Researcher: The target is a DNA-binding MarR family transcriptional regulator from Actinomycetes.

Target sequence: MTSDDRAPDEVIERALVRIRRHQQSRHLQHRAAQGDPAAASVATATRFRYLDALDGTSDGLAISEVAEAIGVDRPRSSRLTSELVEDGLVQRDTVPGDSRYARIRLTPRGKQLVDDIHETRRRTVTDALSEFTAEEARTFAVLLERFVDAWPTA

Starting binder: GREEAKREFERLYEEYKREFERNQEENREEFERNPERGREFREWLKFLEEVKEIFDENWDEADEDDEDDFTERDVQEYISILQEIRRQMRKLLQ

Predicted starting complex, target first:
């Protein structure tokens, strides 16, 4: 139909925008339905990336390590840390007598929020793939992974 | 269509924001006696305002010439989010 005349790069770029927007609105709907208004402060990709970086660790991360993991400068990482502590999503674990070595960890509420977001995203992918044959889904996954692996970095 | 849905979204946002600001004032003494409820009410109002900001960003970024870009259905999803926030905040005041 109309999409068969468009260049593949145009089609893909528009699809990525639509996926981002749908993920955003579904996250907001989930937060509203779950009665967790504080999760509103995690709607930005950067704040989610912060929490997600901590989810991959057992001992937490220093503020500078989070900054590196999510690609922001140290002052922004520090501001995000303070906001997330205030929101009850992360906590500072300090070494007695030396706050310079504080490690940031998810609180139970922060962990639950990250897990809920990941579960919702996986379910959305499963639902989208229900229209595919098994062969189509496998081929698409291979091609998408190659596309993502080829994605240019700064 | 899309423009009518946007006007409806903005109307509901302003209606709900006014309702909640009025409720905040009318319940000032109760929130002073019960700070946890007051804090929760303020968090919901902040969430309402964030939804508006996100809607505006998506609306301003949308290509008016692309009929698949931030559609009426997308706007209706944001209307549903406002309605759910209203329901939650009213439940908090019970």
């Amino acid at each position: 139909m109309t999409s068969d005349d468009r260049a593949p790069d145009e089609v893909i770029e528009r699809a990525l925008v639509r996926i981002r927007r749908h993920q955003q609105s579904r996250h907001l709907q989930h937060r509203a339905a779950q009665g967790d208004p504080a999760a509103a402060s995690v709607a930005t990709a950067t704040r989610f990336r912060y929490l997600d970086a901590l989810d991959g660790t057992s001992d937490g991360l220093a503020i500078s390590e989070v900054a590196e993991a999510i690609g922001v400068d140290r002052p922004r990482s520090s501001r995000l840390t303070s906001e997330l502590v205030e929101d009850g999503l992360v906590q500072r674990d300090t070494v007695p007598g030396d706050s310079r070595y504080a490690r940031i960890r998810l609180t139970p509420r922060g962990k639950q929020l990250v897990d809920d977001i990941h579960e919702t995203r996986r379910r959305t992918v499963t639902d989208a793939l229900s229209e595919f044959t098994a062969e189509e889904a496998r081929t698409f996954a291979v091609l998408l992974e190659r596309f993502v692996d080829a994605w240019p970095t700064a | 269509g899309r423009e009518e849905a946007k006007r409806e979204f903005e109307r509901l946002y302003e209606e709900y924001k006014r309702e909640f600001e009025r409720n905040q004032e009318e319940n000032r003494e109760e929130f002073e006696r019960n700070p946890e409820r007051g804090r929760e009410f303020r968090e919901w109002l902040k969430f309402l305002e964030e939804v508006k900001e996100i809607f505006d960003e998506n609306w301003d970024e949308a290509d008016e010439d692309d009929e698949d870009d931030f559609t009426e259905r997308d706007v209706q999803e944001y209307i549903s989010i406002l309605q759910e926030i209203r329901r939650q905040m009213r439940k908090l005041l019970q």

Modeller: All structures and binding effects here are computed predictions, not experimental measurements.

Researcher: The first design is V51A+D74N. Binder Val51, in helix 2, has no steady target contact, and Asp74, in helix 3, grazes the target's His22. Would it bind more weakly or more strongly than the starting baseline?

Modeller: Probably neither; they are roughly equal. Neither new residue keeps a steady contact, so both seem peripheral. The baseline stays.

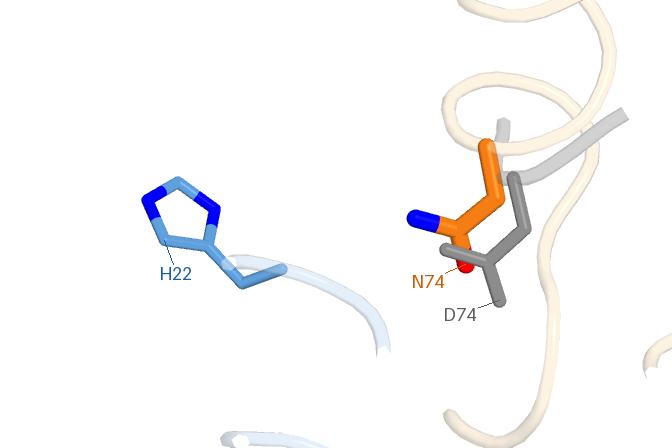
D74N beside target His22, with the old side chain gray, the new one orange and target residues blue. Dashes in these pictures mark polar contacts in a single prediction; some don't hold up in repeat predictions, and the text doesn't count them.

Researcher: In E40Q+I54L+E77F, binder Glu40 brushes target Pro37, Ile54 packs against Gln24 and Leu28, and Glu77 hydrogen-bonds to Ser25. Is this worse at binding than the baseline?

Modeller: No, they are predicted comparable, so it isn't kept. Gln40 skims target Gly35 and Asp36, Leu54 keeps the same partners, and Phe77 lies against Ser25, Leu28 and Gln29. That new packing may offset the lost hydrogen bond and two lost contacts, binder Tyr78 with Ser25 and Glu84 with Ala33.

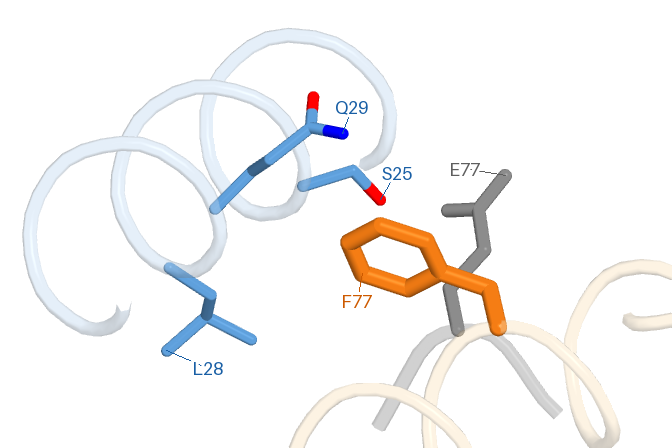
E77F with target Ser25, Leu28 and Gln29.

Researcher: Binder Trp44, in helix 2, covers target Ala32, Gly35 and Pro37, while Ile81, in helix 3, sits against Ser25, Leu28 and Gln29. Does W44T+I81K improve or worsen binding?

Modeller: It worsens predicted binding greatly, leaving no reliable pose. Threonine offers much less surface than tryptophan, and lysine brings a charge beside the target's greasy Leu28. Either could be responsible.

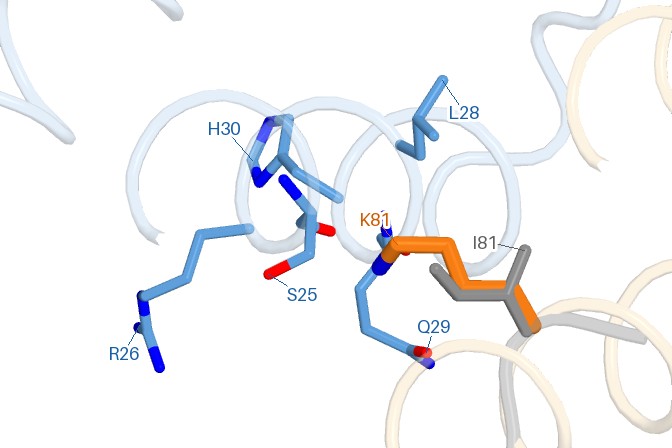
I81K laid onto the baseline's pose, with target Ser25, Arg26, Leu28, Gln29 and His30.

Researcher: W44Y+I54V+E84L changes that tryptophan, the isoleucine on target Gln24 and Leu28, and binder Glu84, which rests on Ala32 and Ala33. Is it predicted to be the better binder?

Modeller: No, predicted comparable, and the baseline stands. Tyr44 still covers target Gly35 and Pro37 and hydrogen-bonds to the Gly35 backbone. Val54 keeps both partners, and Leu84 keeps Ala32. Another aromatic ring can apparently serve at 44.

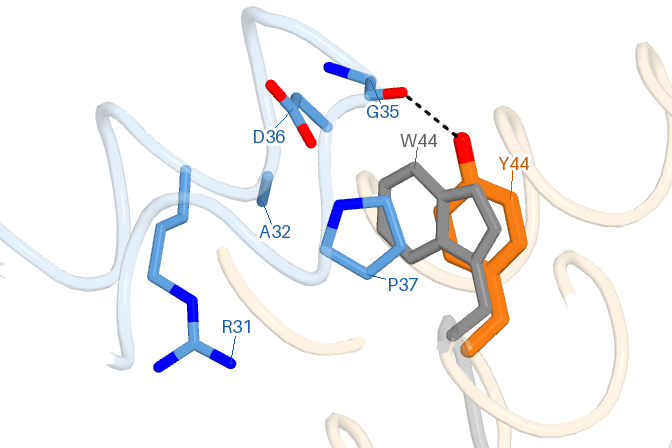
W44Y with target Arg31, Ala32, Gly35, Asp36 and Pro37.

Researcher: Binder Phe47, in helix 2, nestles among target Leu28, Arg31, Ala32, Pro37 and Ala40. Asp69, in a loop, forms salt bridges with Arg14 and Arg21. Does F47W+D69N bind more tightly than the baseline?

Modeller: No, predicted binding is far weaker, and the model cannot place the binder with confidence. Tryptophan may be too bulky for that site, and asparagine lacks the charge that pairs with the arginines. The two effects can't be separated.

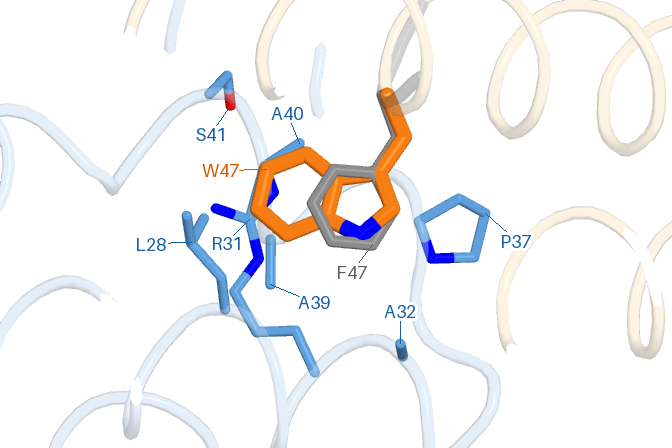
F47W laid onto the baseline's pose, with target Leu28, Arg31, Ala32, Pro37, Ala39, Ala40 and Ser41.

Researcher: What happens to binding with F47Y+F70A? Besides that same Phe47, it changes the binder's loop residue Phe70, which leans on target Arg21.

Modeller: Binding probably deteriorates, again with an uncertain pose. Tyrosine adds a hydroxyl to a largely nonpolar site, and alanine removes a ring from the arginine; either might hurt.

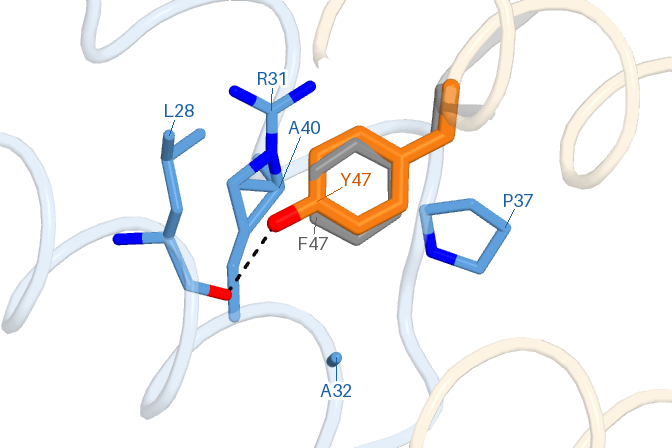
F47Y with target Leu28, Arg31, Ala32, Pro37 and Ala40.

Researcher: Would E43D+F70W bind more weakly or more strongly? Binder Glu43, in helix 2, touches target Pro37, and Phe70 has its Arg21 contact.

Modeller: Probably neither, so the baseline is unchanged. Asp43 still meets Pro37 and Trp70 still meets Arg21. Either aromatic ring plausibly gives the arginine a flat surface to lie on.

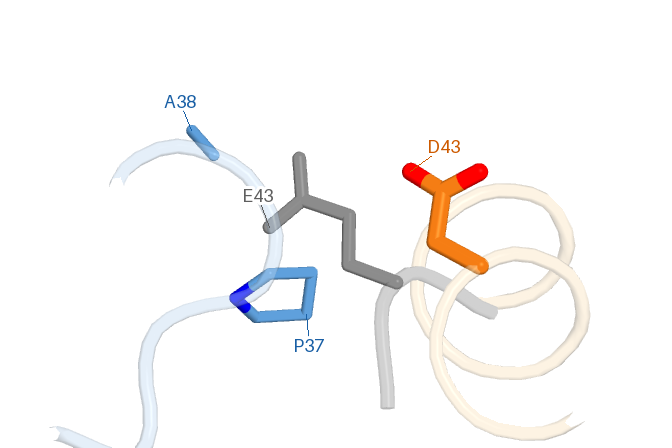
E43D with target Pro37 and Ala38.

Researcher: E43A+I54V+I85M alters binder Glu43 on target Pro37, Ile54 on Gln24 and Leu28, and Ile85, which only grazes Ala32. Is it worse at binding?

Modeller: No, predicted comparable, and it is set aside. Ala43 touches target Pro37 and Ala38, Val54 holds the same contacts, and Met85 remains marginal. Position 43 seems not to need its charge.

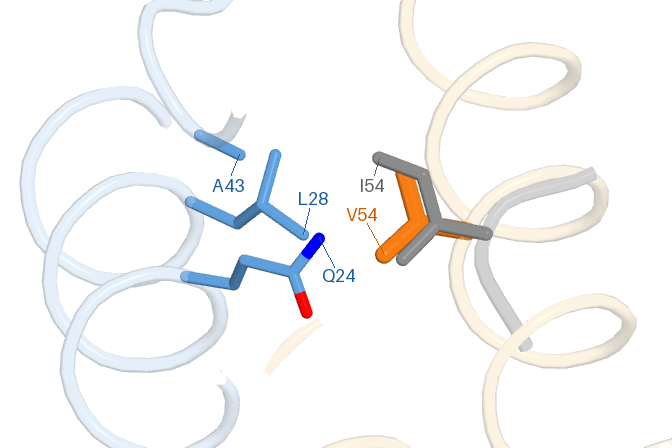
I54V with target Gln24, Leu28 and Ala43.

Researcher: Can you tell me whether E43F+F70Q improves or worsens binding? These are again the binder residues on target Pro37 and Arg21.

Modeller: It is predicted to worsen it. Phe43 reaches target Pro37 and Ser41, but Gln70 leaves Arg21 and only brushes Arg18, and binder Asp69 loses its bridge to Arg21. Since 43 has tolerated other changes, I suspect the missing ring at 70.

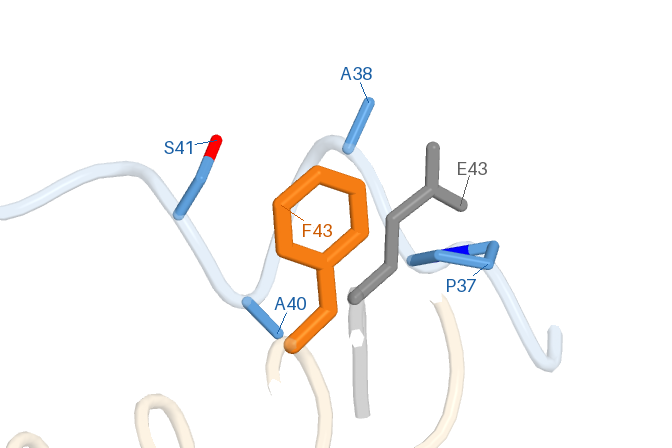
E43F with target Pro37, Ala38, Ala40 and Ser41.

Researcher: Binder Glu50, in helix 2, makes only glancing contact with target Arg31, as Asp74 does with His22. Is E50M+D74E predicted to be the better binder?

Modeller: Yes, predicted better, and it becomes the baseline. Met50 settles against target Ala40 and Ser41, while Glu74 just skims Arg21. A flexible nonpolar chain probably suits those small residues better than a carboxylate, though neither mutation appears alone.

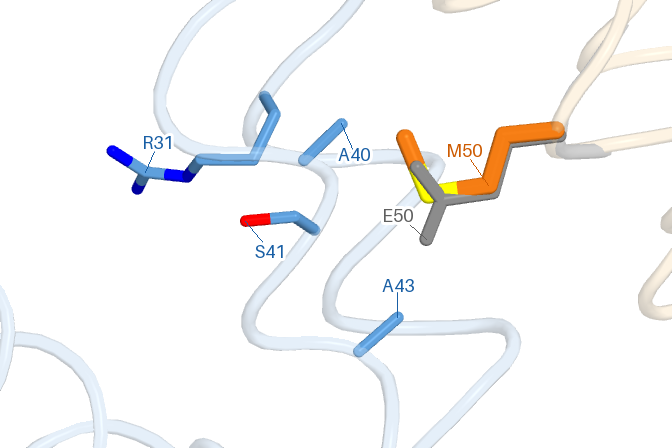
E50M with target Arg31, Ala40, Ser41 and Ala43.

Researcher: W44Y+F47L+Q88R changes the binder's two aromatics around target Ala32 and Pro37, plus Gln88, which hydrogen-bonds from helix 3 to the backbone of Ala32 and Ala33. Does it bind more tightly than the new baseline?

Modeller: No, predicted binding is much weaker. Tyr44 only grazes target Ala32 and Gln34, Leu47 keeps just Arg31 and Ala32, and Arg88 holds Ala33. Binder Val51 gains Leu28, but Met50 loses Ala40 and Ser41, and Glu84 loses Ala33. Shrinking both aromatics together may loosen the grip around Pro37.

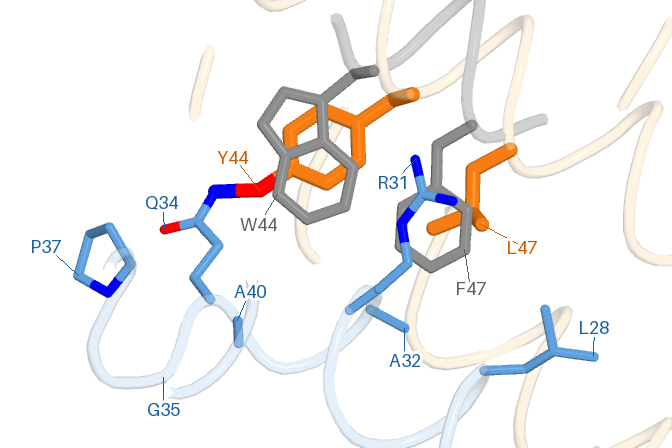
F47L and W44Y with target Leu28, Arg31, Ala32, Gln34, Gly35, Pro37 and Ala40.

Researcher: What happens with F47L+D68E+I81L? Binder Phe47 occupies its site between target Leu28 and Ala40, loop residue Asp68 brushes Arg14 and Arg18, and Ile81 contacts Ser25, Leu28 and Gln29.

Modeller: Binding probably improves, and this becomes the baseline. Leu47 packs against target Pro37 and Ala40, Leu81 against Leu28 and Gln29, and Glu68 has no steady partner. Binder Met50 trades Ala40 for the target's Thr44 and Arg47, suggesting that helix 2 reseats. There are apparent costs: binder Ile54 loses Leu28, Asn58 loses its Gln24 hydrogen bond, and Glu43 nears the like-charged Asp87. Leu47's effect seems to depend on its neighbours, perhaps on keeping Trp44.

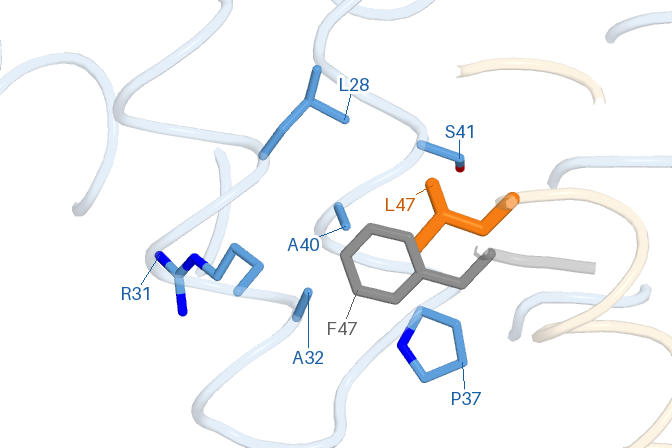
F47L with target Leu28, Arg31, Ala32, Pro37, Ala40 and Ser41.

Researcher: Binder Ile54 now rests on target Gln24 and Thr44, while in the loop Asp66 pairs with Arg14 and Asp69 with Arg21. Would I54K+D66E+D69E bind more weakly or more strongly?

Modeller: Much more weakly, most likely. Lys54 and Glu66 keep the old partners. Glu69 moves its salt bridge to target Arg14, holds Arg21 through a backbone hydrogen bond and approaches the negative Glu13. Binder Tyr78 and Gln88 gain hydrogen bonds, but Met50 loses target Arg47. The longer acid may be misplaced, or the charge at 54 unwelcome.

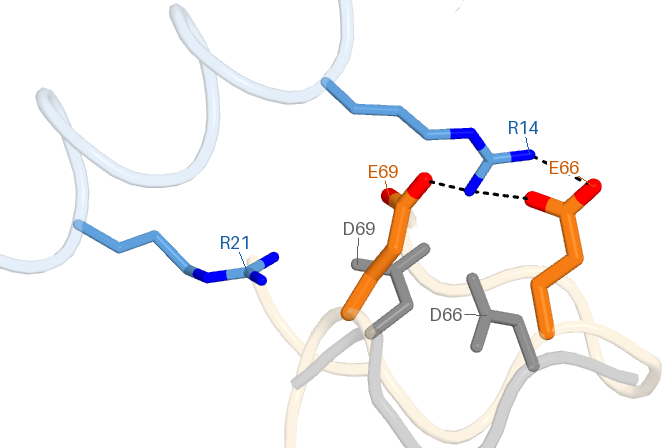
D69E and D66E with target Arg14 and Arg21.

Researcher: Is D69Y+E84P worse at binding? It replaces the binder's aspartate paired with target Arg21 and its glutamate on Ala32 and Ala33.

Modeller: Yes, predicted far worse. Tyr69 lies on target Arg14 and Val17, hydrogen-bonds to Glu13 and keeps only a backbone bond with Arg21. Pro84 has no steady contact. Binder Glu68 gains a bridge to Arg6, while Met50 loses target Arg47. Proline probably disturbs helix 3, and the lost charge at 69 may add to that.

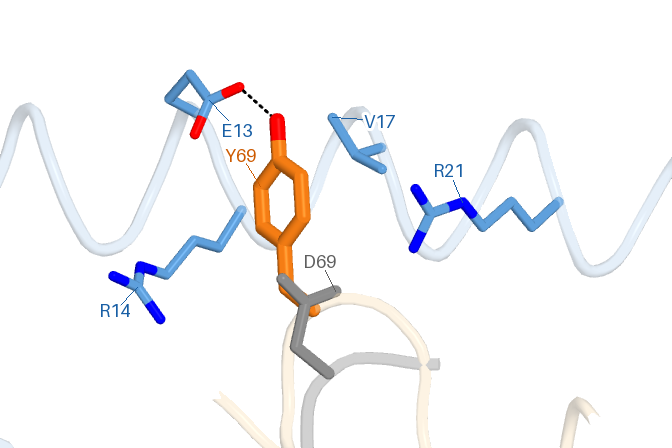
D69Y with target Glu13, Arg14, Val17 and Arg21.

Researcher: Does F70L+E84G improve or worsen binding? Binder Phe70 still leans on target Arg21, and Glu84 on the two alanines.

Modeller: It worsens it sharply in the prediction. Leu70 still touches Arg21, but binder Glu61 and Asp69 both lose their bridges to it, so the ring may help position that arginine. Gly84 loses the alanines and could destabilize the helix. Binder Glu77 also loses its Ser25 bond, while Asn58 regains Gln24 and Glu67 meets Arg14.

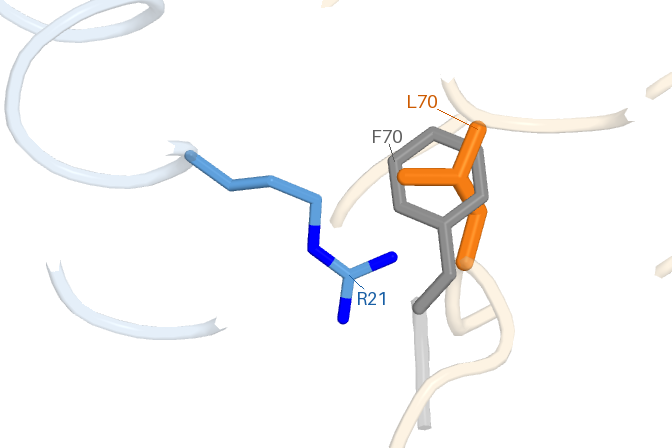
F70L with target Arg21.

Researcher: In W44Y+M50L+Y78D, binder Trp44 covers target Ala32, Gly35 and Pro37, Met50 spans Ser41, Thr44 and Arg47, and Tyr78 lightly touches Gln24, Ser25 and Leu28. Is this predicted to be the better binder?

Modeller: No, predicted far worse. Tyr44 retains target Pro37 and bonds to the Gly35 backbone, Leu50 no longer reaches Arg47, and Asp78 only skims Ser25, which binder Glu77 releases. Tyr44 may pair poorly with Leu47, or aspartate may disrupt packing around 78; the contacts don't settle it.

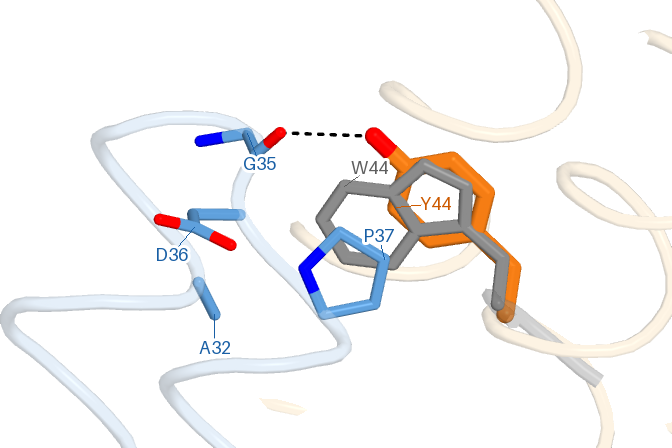
W44Y with target Ala32, Gly35, Asp36 and Pro37.

Researcher: Does D69F+Q88Y bind more tightly than the baseline? Binder Asp69 bridges to target Arg21, and Gln88 hydrogen-bonds to the Ala32 backbone.

Modeller: No, predicted binding is weaker. Phe69 spreads over target Arg14, Val17, Arg18 and Arg21, and Tyr88 bonds to the backbone of Ala33 and Gly35. But binder Glu77 and Leu81 lose Gln29, and Glu84 loses Ala32. The added surface apparently fails to repay the missing salt bridge and looser helix 3 contacts.

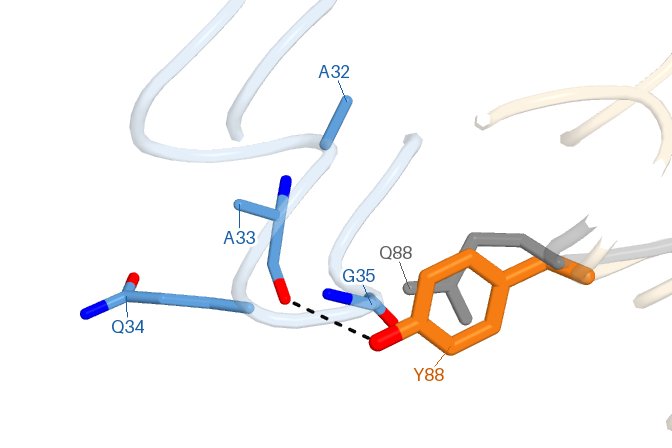
Q88Y with target Ala32, Ala33, Gln34 and Gly35.

Researcher: Which design is best overall?

Modeller: The one carrying F47L+E50M+D68E+D74E+I81L. It is predicted to bind far better than the start, with a confidently modelled interface.

Final binder: GREEAKREFERLYEEYKREFERNQEENREEFERNPERGREFREWLKLLEMVKEIFDENWDEADEDDEEDFTEREVQEYISLLQEIRRQMRKLLQ

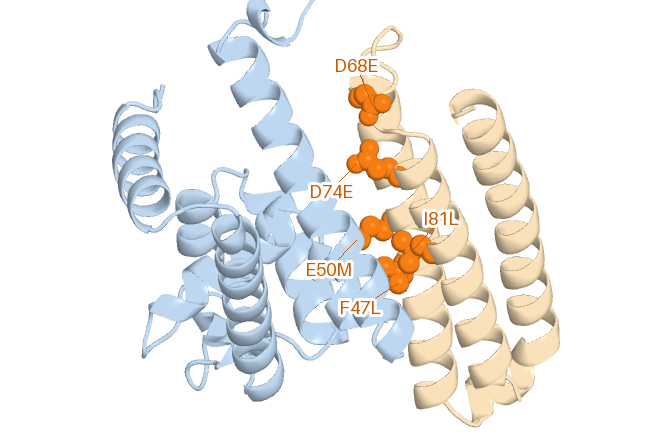
The final complex, with the target pale blue, the binder pale orange and side chains that differ from the start as orange spheres.

Researcher: What does this target want from a binder?

Modeller: The predictions favor nonpolar packing beside a charged patch. On binder helix 2, that means Trp44 over target Ala32, Gly35 and Pro37, Leu47 on Pro37 and Ala40, Met50 reaching Ser41, Thr44 and Arg47, and an aliphatic residue at 54 against Gln24. On helix 3, they favor Leu81 against target Leu28 and Gln29, a helix-friendly residue at 84, and hydrogen bonds from Glu77 and Gln88.

The target's Arg14, Arg20 and Arg21 are matched by binder Glu61, Asp66 and Asp69, with Asn58 and an aromatic ring at 70 also meeting Arg21. Binder Lys46 adds a salt bridge to target Glu86.

Because the mutations come in groups, individual blame is uncertain. Still, the predictions argue against replacing Asp69, removing the ring at 70, enlarging 47, shrinking 44 alongside Leu47, or putting lysine at 54 or 81, aspartate at 78, or proline or glycine at 84.